Target, a DUF86 domain-containing protein: MLESNKQLTYSGDEVIEVLKEIEIILVSLHKIGSYYGTKIQEYGEEKYRHEYERETTRFIDEWGVTHKLANIRKILSGKFDNTLDVDNMDDLEKAMEGLENWSKPINKLER

Starting binder, a nanobody (VHH): DVQLQASGGGSVQAGGSLRLSCVASQNVDSFKYTGWYRQVPGSQRERVALIDGAGIIYAGSVEGRFTISRDNAKNSIYLQMNNLKPEDSAVYYCRARNKDIYWGQGTQVTVSS

The two are predicted to dock like this:
Amino acid sequence: MLESNKQLTYSGDEVIEVLKEIEIILVSLHKIGSYYGTKIQEYGEEKYRHEYERETTRFIDEWGVTHKLANIRKILSGKFDNTLDVDNMDDLEKAMEGLENWSKPINKLER
Amino acid sequence: DVQLQASGGGSVQAGGSLRLSCVASQNVDSFKYTGWYRQVPGSQRERVALIDGAGIIYAGSVEGRFTISRDNAKNSIYLQMNNLKPEDSAVYYCRARNKDIYWGQGTQVTVSS
Repeated sequence: MLESNKQLTYSGDEVIEVLKEIEIILVSLHKIGSYYGTKIQEYGEEKYRHEYERETTRFIDEWGVTHKLANIRKILSGKFDNTLDVDNMDDLEKAMEGLENWSKPINKLER
Repeated sequence: DVQLQASGGGSVQAGGSLRLSCVASQNVDSFKYTGWYRQVPGSQRERVALIDGAGIIYAGSVEGRFTISRDNAKNSIYLQMNNLKPEDSAVYYCRARNKDIYWGQGTQVTVSS
């Protein structure tokens, strides 16, 4: 890791902007999970599972969760020195290498 | 086998604009990451702008002045460079990456005071 990337300085306003985006996503997903968790406990998974999945997907789409996460990443990554190492990777690229991301299902499941 | 061909470099006065183009031999959507990098003599290459499925990231020094875009119909990646400064002078490279890294040839950008 480059010496310049060992300590990064952010303004308090930048940190607060990131925390507000996180708060909206985290609290909303927790509330959805808690509400449908209670419904599933009371009425069974078959009755409320589809609605839980639908409302979760709707929140992600309608509240721009991907856009909010992209904005968080933009703010946090913006202070890094992006100089490539001899392996043609910068410090962020190296740190993200090996992270597992979603891929389409092997059995091609619906939804 | 992936081929990338960069073009559009040149000489401009400070405050001027240039548009770089990079044409890929295959669908640019097939790459997780595509972007533009630059190198000043005596230094290592640095990332200038990146597009992935989640969005766009710019180096802090070019944000607000440079715009990366992608045209899937033309298998092309563009870098619009506005309000150019002498410190933007460099050889610019396009790159496409999944596990393997593919580079275009460099195109020189020279910004005069």

The site combines a helical stretch of the target that includes Arg73, Lys74 and Ser77, a loop from Asn82 to Asp90, and a following helix bearing Glu93 and Glu97. At the start, the nanobody's CDR2 faces Arg73, its framework lies along the loop, and its CDR3 meets Asn88, Met89 and Glu93. Numbering is sequential along each chain, with no antibody scheme. All structures and binding changes here come from computer prediction, and none is measured.

The first step is Y58L + R97K, and the predicted outcome against the starting design is a large gain. In CDR3, Arg97 packs on target Met89 and pairs with Glu93, whereas Lys97 packs on Glu93 and forms a salt bridge with Glu97. This may spread the binder's positive charge better, since its Arg95 already pairs with Glu93. In CDR2, Leu58 only grazes target Lys74 and Gly78, where Tyr58 has no lasting contact, and neighbouring Ile57 gains target Ser77. Either mutation could be responsible, and both go into the current lead.

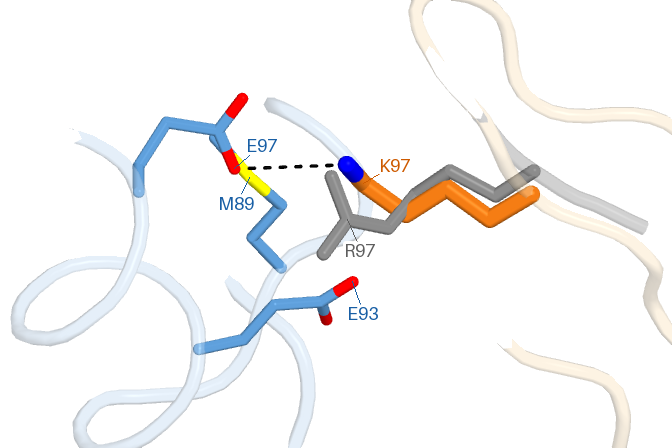
R97K near target Met89, Glu93 and Glu97, with the old side chain in gray, the new one in orange and target residues in blue. Only one of the repeated predictions is pictured each time, with dashes for its possible hydrogen bonds; only those that persist from model to model count as bonds in the text.

Bottom line on R95F + I101M: much poorer predicted binding. In the current lead's CDR3, Arg95 bridges to target Glu93 and hydrogen-bonds to the Asn88 backbone, while Ile101 packs on Asn88. Phenylalanine can supply neither polar interaction, but the variant cannot be placed reliably on the target, so its contacts are unknown. The pair is dropped.

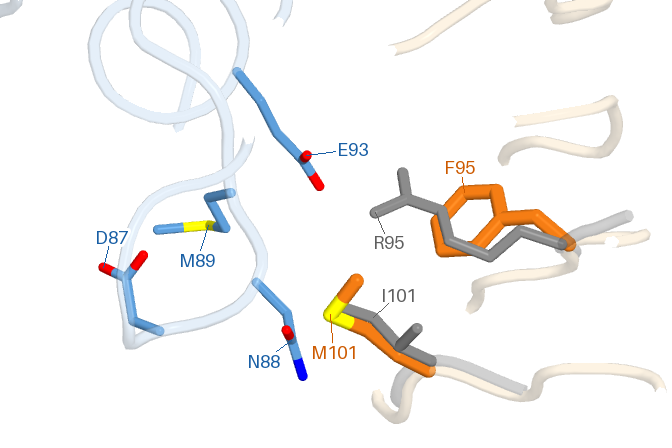
R95F + I101M beside target Asp87, Asn88, Met89 and Glu93.

The D52Q + I56Q variant's predicted affinity falls sharply. In CDR2, Asp52's salt bridge with target Arg73 gives way to a backbone hydrogen bond, and Gln56 loses Ile56's packing on target Lys74. Removing the negative charge opposite an arginine is a plausible cost. Neither mutation is kept.

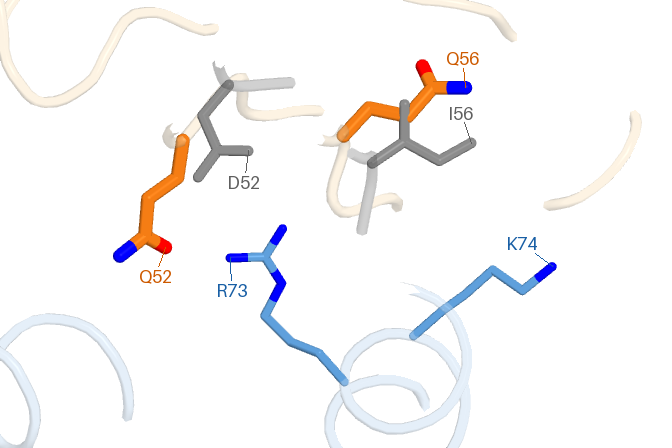
D52Q + I56Q with target Arg73 and Lys74.

Following A54V + I57M, the binder is predicted to bind more strongly. Ala54 only brushes target Ala70 and Arg73, while the slightly larger Val54 packs on Thr66. Met57 keeps Ile57's contacts with target Arg73 and Ser77, and its flexible chain may fit them better. This variant becomes the current lead.

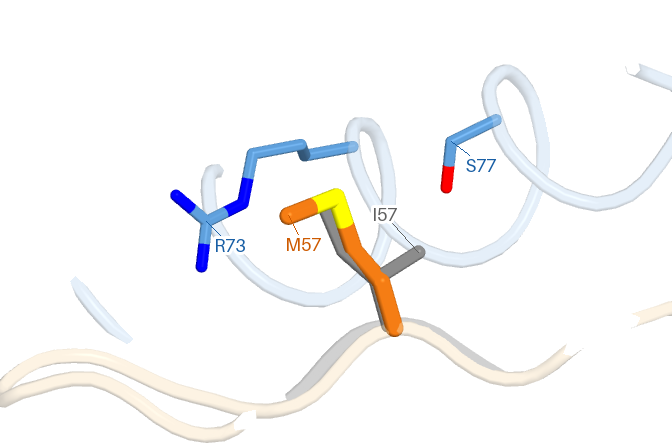
I57M with target Arg73 and Ser77.

If R95H + K97N is introduced, binding is expected to weaken. His95 hydrogen-bonds to target Glu93 and Asn97 to both Glu93 and Glu97, but the salt bridges of Arg95 and Lys97 are gone. The binder's Ile101 and Trp103 also leave target Asn88. Largely neutral side chains seem a poor substitute for positive charges on this acidic patch, and the current lead stands.

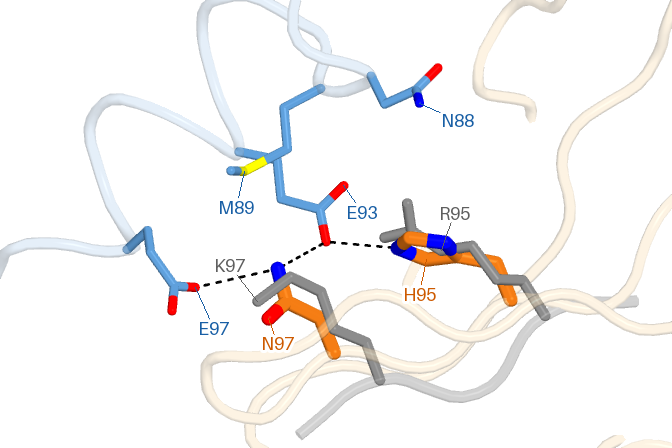
R95H + K97N with target Asn88, Met89, Glu93 and Glu97.

Predicted binding by the I56Y + R95Y variant trails the current lead by a wide margin. Tyr56 packs on target Lys74 just as Ile56 does. Tyr95 hydrogen-bonds to target Glu93 but lacks arginine's salt bridge and its bond to the Asn88 backbone. Binder Ile101 and Trp103 again lose Asn88, suggesting that Arg95 helps hold CDR3 against the loop. The variant is set aside.

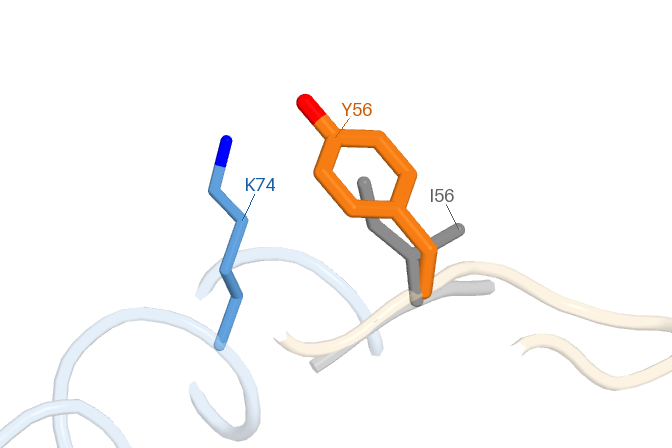
I56Y beside target Lys74.

The computed outcome for V54L + M57Y, relative to the current lead, is a heavy loss. Leu54 trades Val54's packing on target Thr66 for glancing contacts. Tyr57 hydrogen-bonds to target Arg73 and packs on it and Lys74, but gives up Ser77, and binder Ile56 and Glu63 both lose Lys74. The added bulk may unseat CDR2 from the helix. Val54 and Met57 stay.

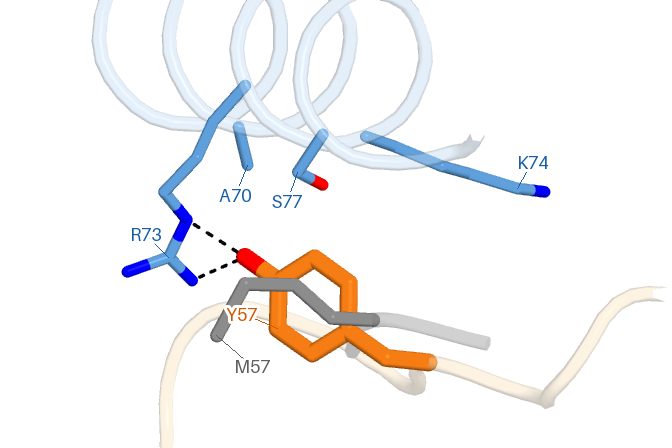
M57Y among target Ala70, Arg73, Lys74 and Ser77.

Bottom line on G55D + I56E: far weaker modelled binding. Acids might seem suited to this basic helix, but neither forms a salt bridge. Asp55 packs on target Ala70, which Gly55 only skims, and Glu56 scarcely reaches Lys74. Binder Val54 and Met57 lose target Thr66 and Ser77, perhaps because the loop needs glycine's backbone freedom. Both mutations are discarded.

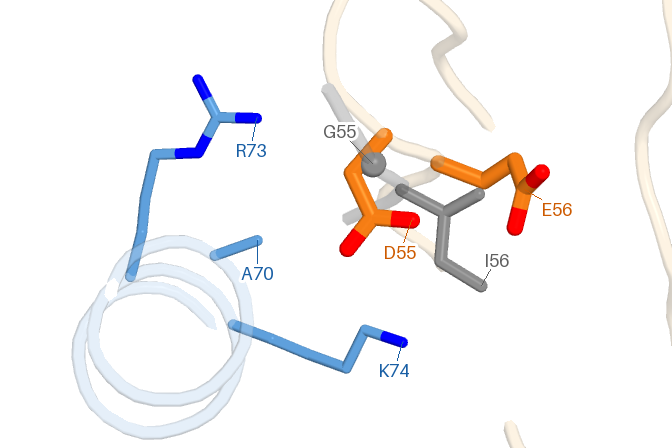
G55D + I56E with target Ala70, Arg73 and Lys74.

Predicted affinity drops steeply for D52Y + A59V. Tyr52 has no salt bridge with target Arg73 and instead lies loosely near target Met96, Leu99 and Asn101. Val59 firms up Ala59's faint contact with target Asn82, but binder Ile56 and Met57 lose Lys74 and Ser77. CDR2 appears to shift without its acidic anchor, and the current lead is unchanged.

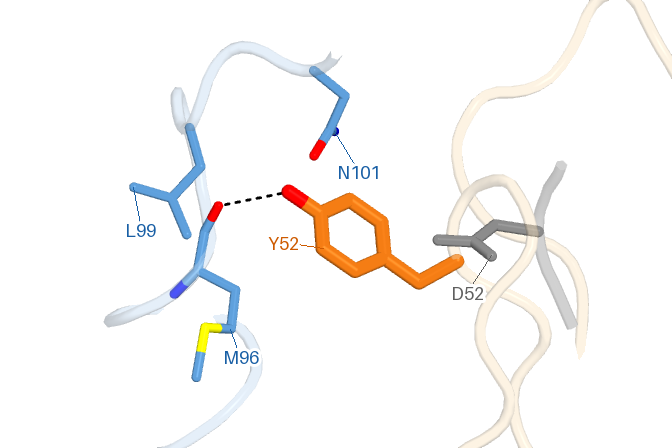
D52Y with target Met96, Leu99 and Asn101, the old binder overlaid on the new pose.

With K32S + I56T, the binder is expected to bind more tightly. In CDR1, Lys32 hardly meets target Asn101, and Ser32 has no consistent partner. Thr56 only skims target Arg73 and Lys74, and binder Glu63 loses its salt bridge to Lys74. The mutated residues' contacts do not explain the gain. It may come from binder Tyr33 and Tyr37, which now hydrogen-bond to target Glu93, with Tyr33 also packing on it. Both mutations join the current lead.

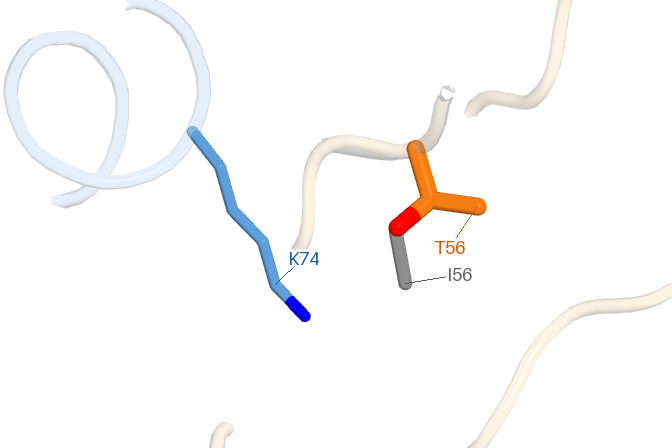
I56T next to target Lys74.

Introducing Y33R + T34M is predicted to weaken binding. Arg33 replaces Tyr33's hydrogen bond and packing on target Glu93 with a salt bridge, while position 34 has no stable target contact as either residue. Binder Tyr37 loses Glu93, and Lys97 loses target Met89. With Arg95 already paired to Glu93, another arginine may simply crowd it. The pair is not retained.

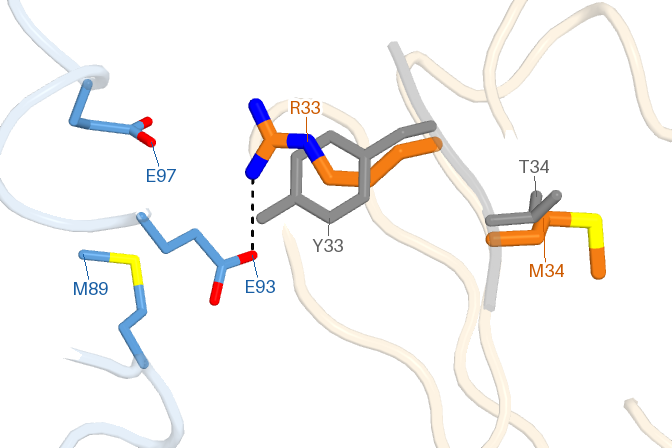
Y33R + T34M with target Met89, Glu93 and Glu97.

Modelled binding by D52E + R95Y falls far short of the current lead. Glu52 keeps the charge that Asp52 presents to target Arg73 but is longer, and Tyr95 removes the charge facing Glu93. No dependable binding pose emerges, so whether glutamate alone would serve is unknown. Neither goes forward.

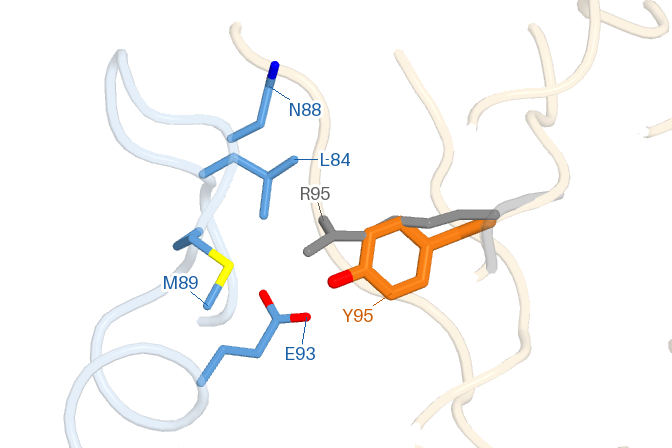
R95Y with target Leu84, Asn88, Met89 and Glu93, the variant overlaid on the earlier design's pose.

For L58Y + R95Q, the predicted outcome is a large loss. The restored Tyr58 grazes target Lys74 and Gly78 much as Leu58 does. Gln95 keeps none of Arg95's contacts, binder Tyr37 loses target Glu93, and binder Glu46 comes close to the like-charged target Asp81. The contacts point toward the missing arginine, though position 58 may contribute. The current lead holds.

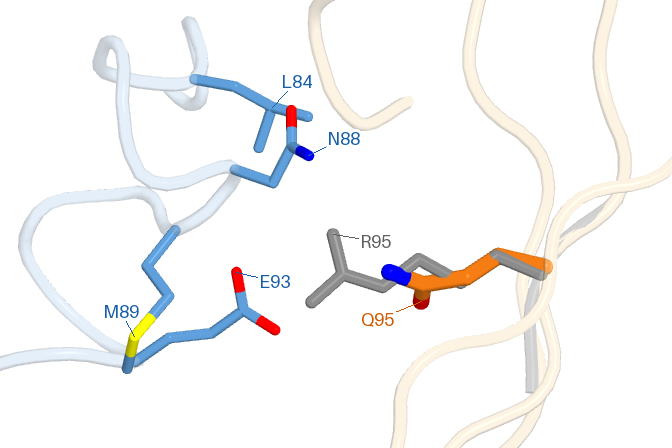
R95Q near target Leu84, Asn88, Met89 and Glu93.

Bottom line on Y33R + V54F: binding is predicted to be much poorer. Arg33 packs on and bridges to target Glu93, and Phe54 adds Arg73 to Val54's contact with Thr66. However, binder Tyr37 loses Glu93, and framework Arg45 loses its backbone hydrogen bond and packing with target Leu84. The larger side chains may tilt the framework off the loop, and both are left behind.

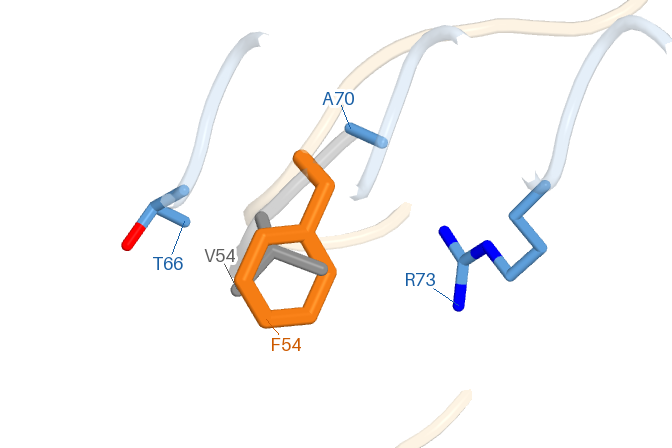
V54F with target Thr66, Ala70 and Arg73.

Expected affinity is greatly reduced by M57I + K97S. Ile57 keeps target Arg73 but loses Met57's contact with Ser77. Ser97, short and uncharged, has neither Lys97's packing on target Met89 nor its salt bridge with Glu97, and binder Tyr33 comes away from Glu93. Reach and charge probably both matter at 97. The current lead keeps Met57 and Lys97.

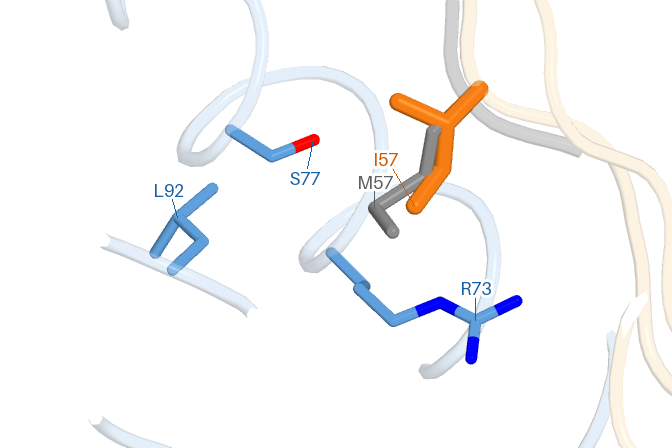
M57I with target Arg73, Ser77 and Leu92.

Following T56I + K97R, which restores two starting residues, predicted binding is weaker. Ile56 packs on target Lys74 again, and binder Glu63 regains its salt bridge there. Arg97, however, only brushes target Met89, Glu93 and Glu97, and binder Tyr33 and Tyr37 lose their hydrogen bonds to Glu93. The acidic patch appears to count for more than Lys74, and the variant is not adopted.

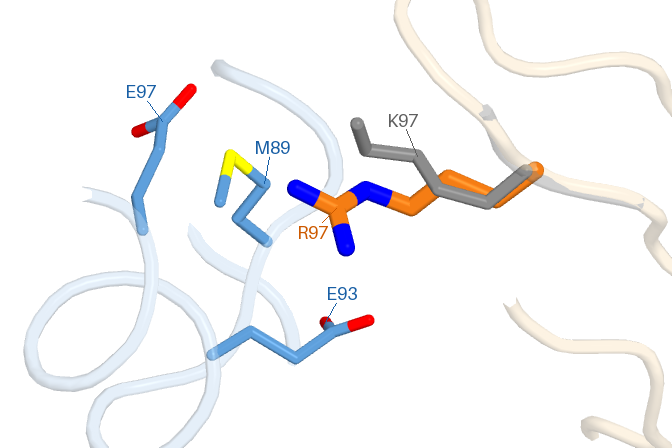
K97R beside target Met89, Glu93 and Glu97.

The best design overall carries K32S + A54V + I56T + I57M + Y58L + R97K. It has a confidently modelled interface and is predicted to bind far better than the start.

Final sequence: DVQLQASGGGSVQAGGSLRLSCVASQNVDSFSYTGWYRQVPGSQRERVALIDGVGTMLAGSVEGRFTISRDNAKNSIYLQMNNLKPEDSAVYYCRAKNKDIYWGQGTQVTVSS

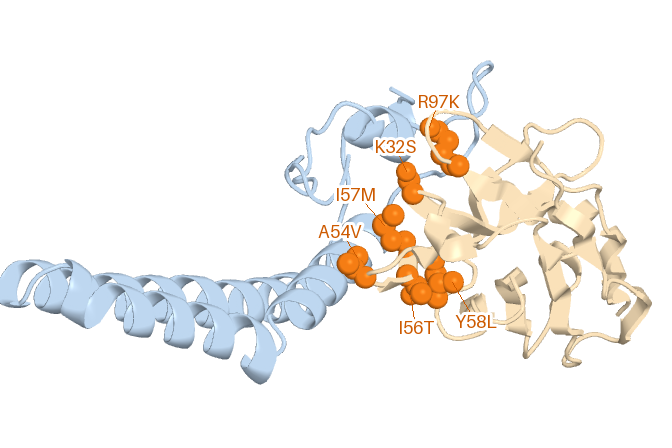
The whole final complex, with the target in pale blue, the binder in pale orange and side chains that differ from the start as orange spheres.

Because every step pairs two mutations, single-residue preferences are inferences. The predictions favor a binder that meets the target's acidic patch with Arg95 on Glu93 and the Asn88 backbone, Lys97 on Glu97 and Met89, and the hydroxyls of Tyr33 and Tyr37 on Glu93. On the basic helix, they favor a short acid, Asp52, opposite target Arg73, compact Val54 on Thr66 and flexible Met57 across Arg73 and Ser77. Close contact with target Lys74 seems dispensable. Between these patches, binder Gln44, Arg45, Arg47, Ile101 and Trp103 hold the target loop through packing, hydrogen bonds and Arg47's salt bridge to Asp90. The predictions argue against replacing Arg95 or Asp52, short neutral residues at 97, arginine at 33, acids at 55 and 56, and bulkier side chains at 54 or 57.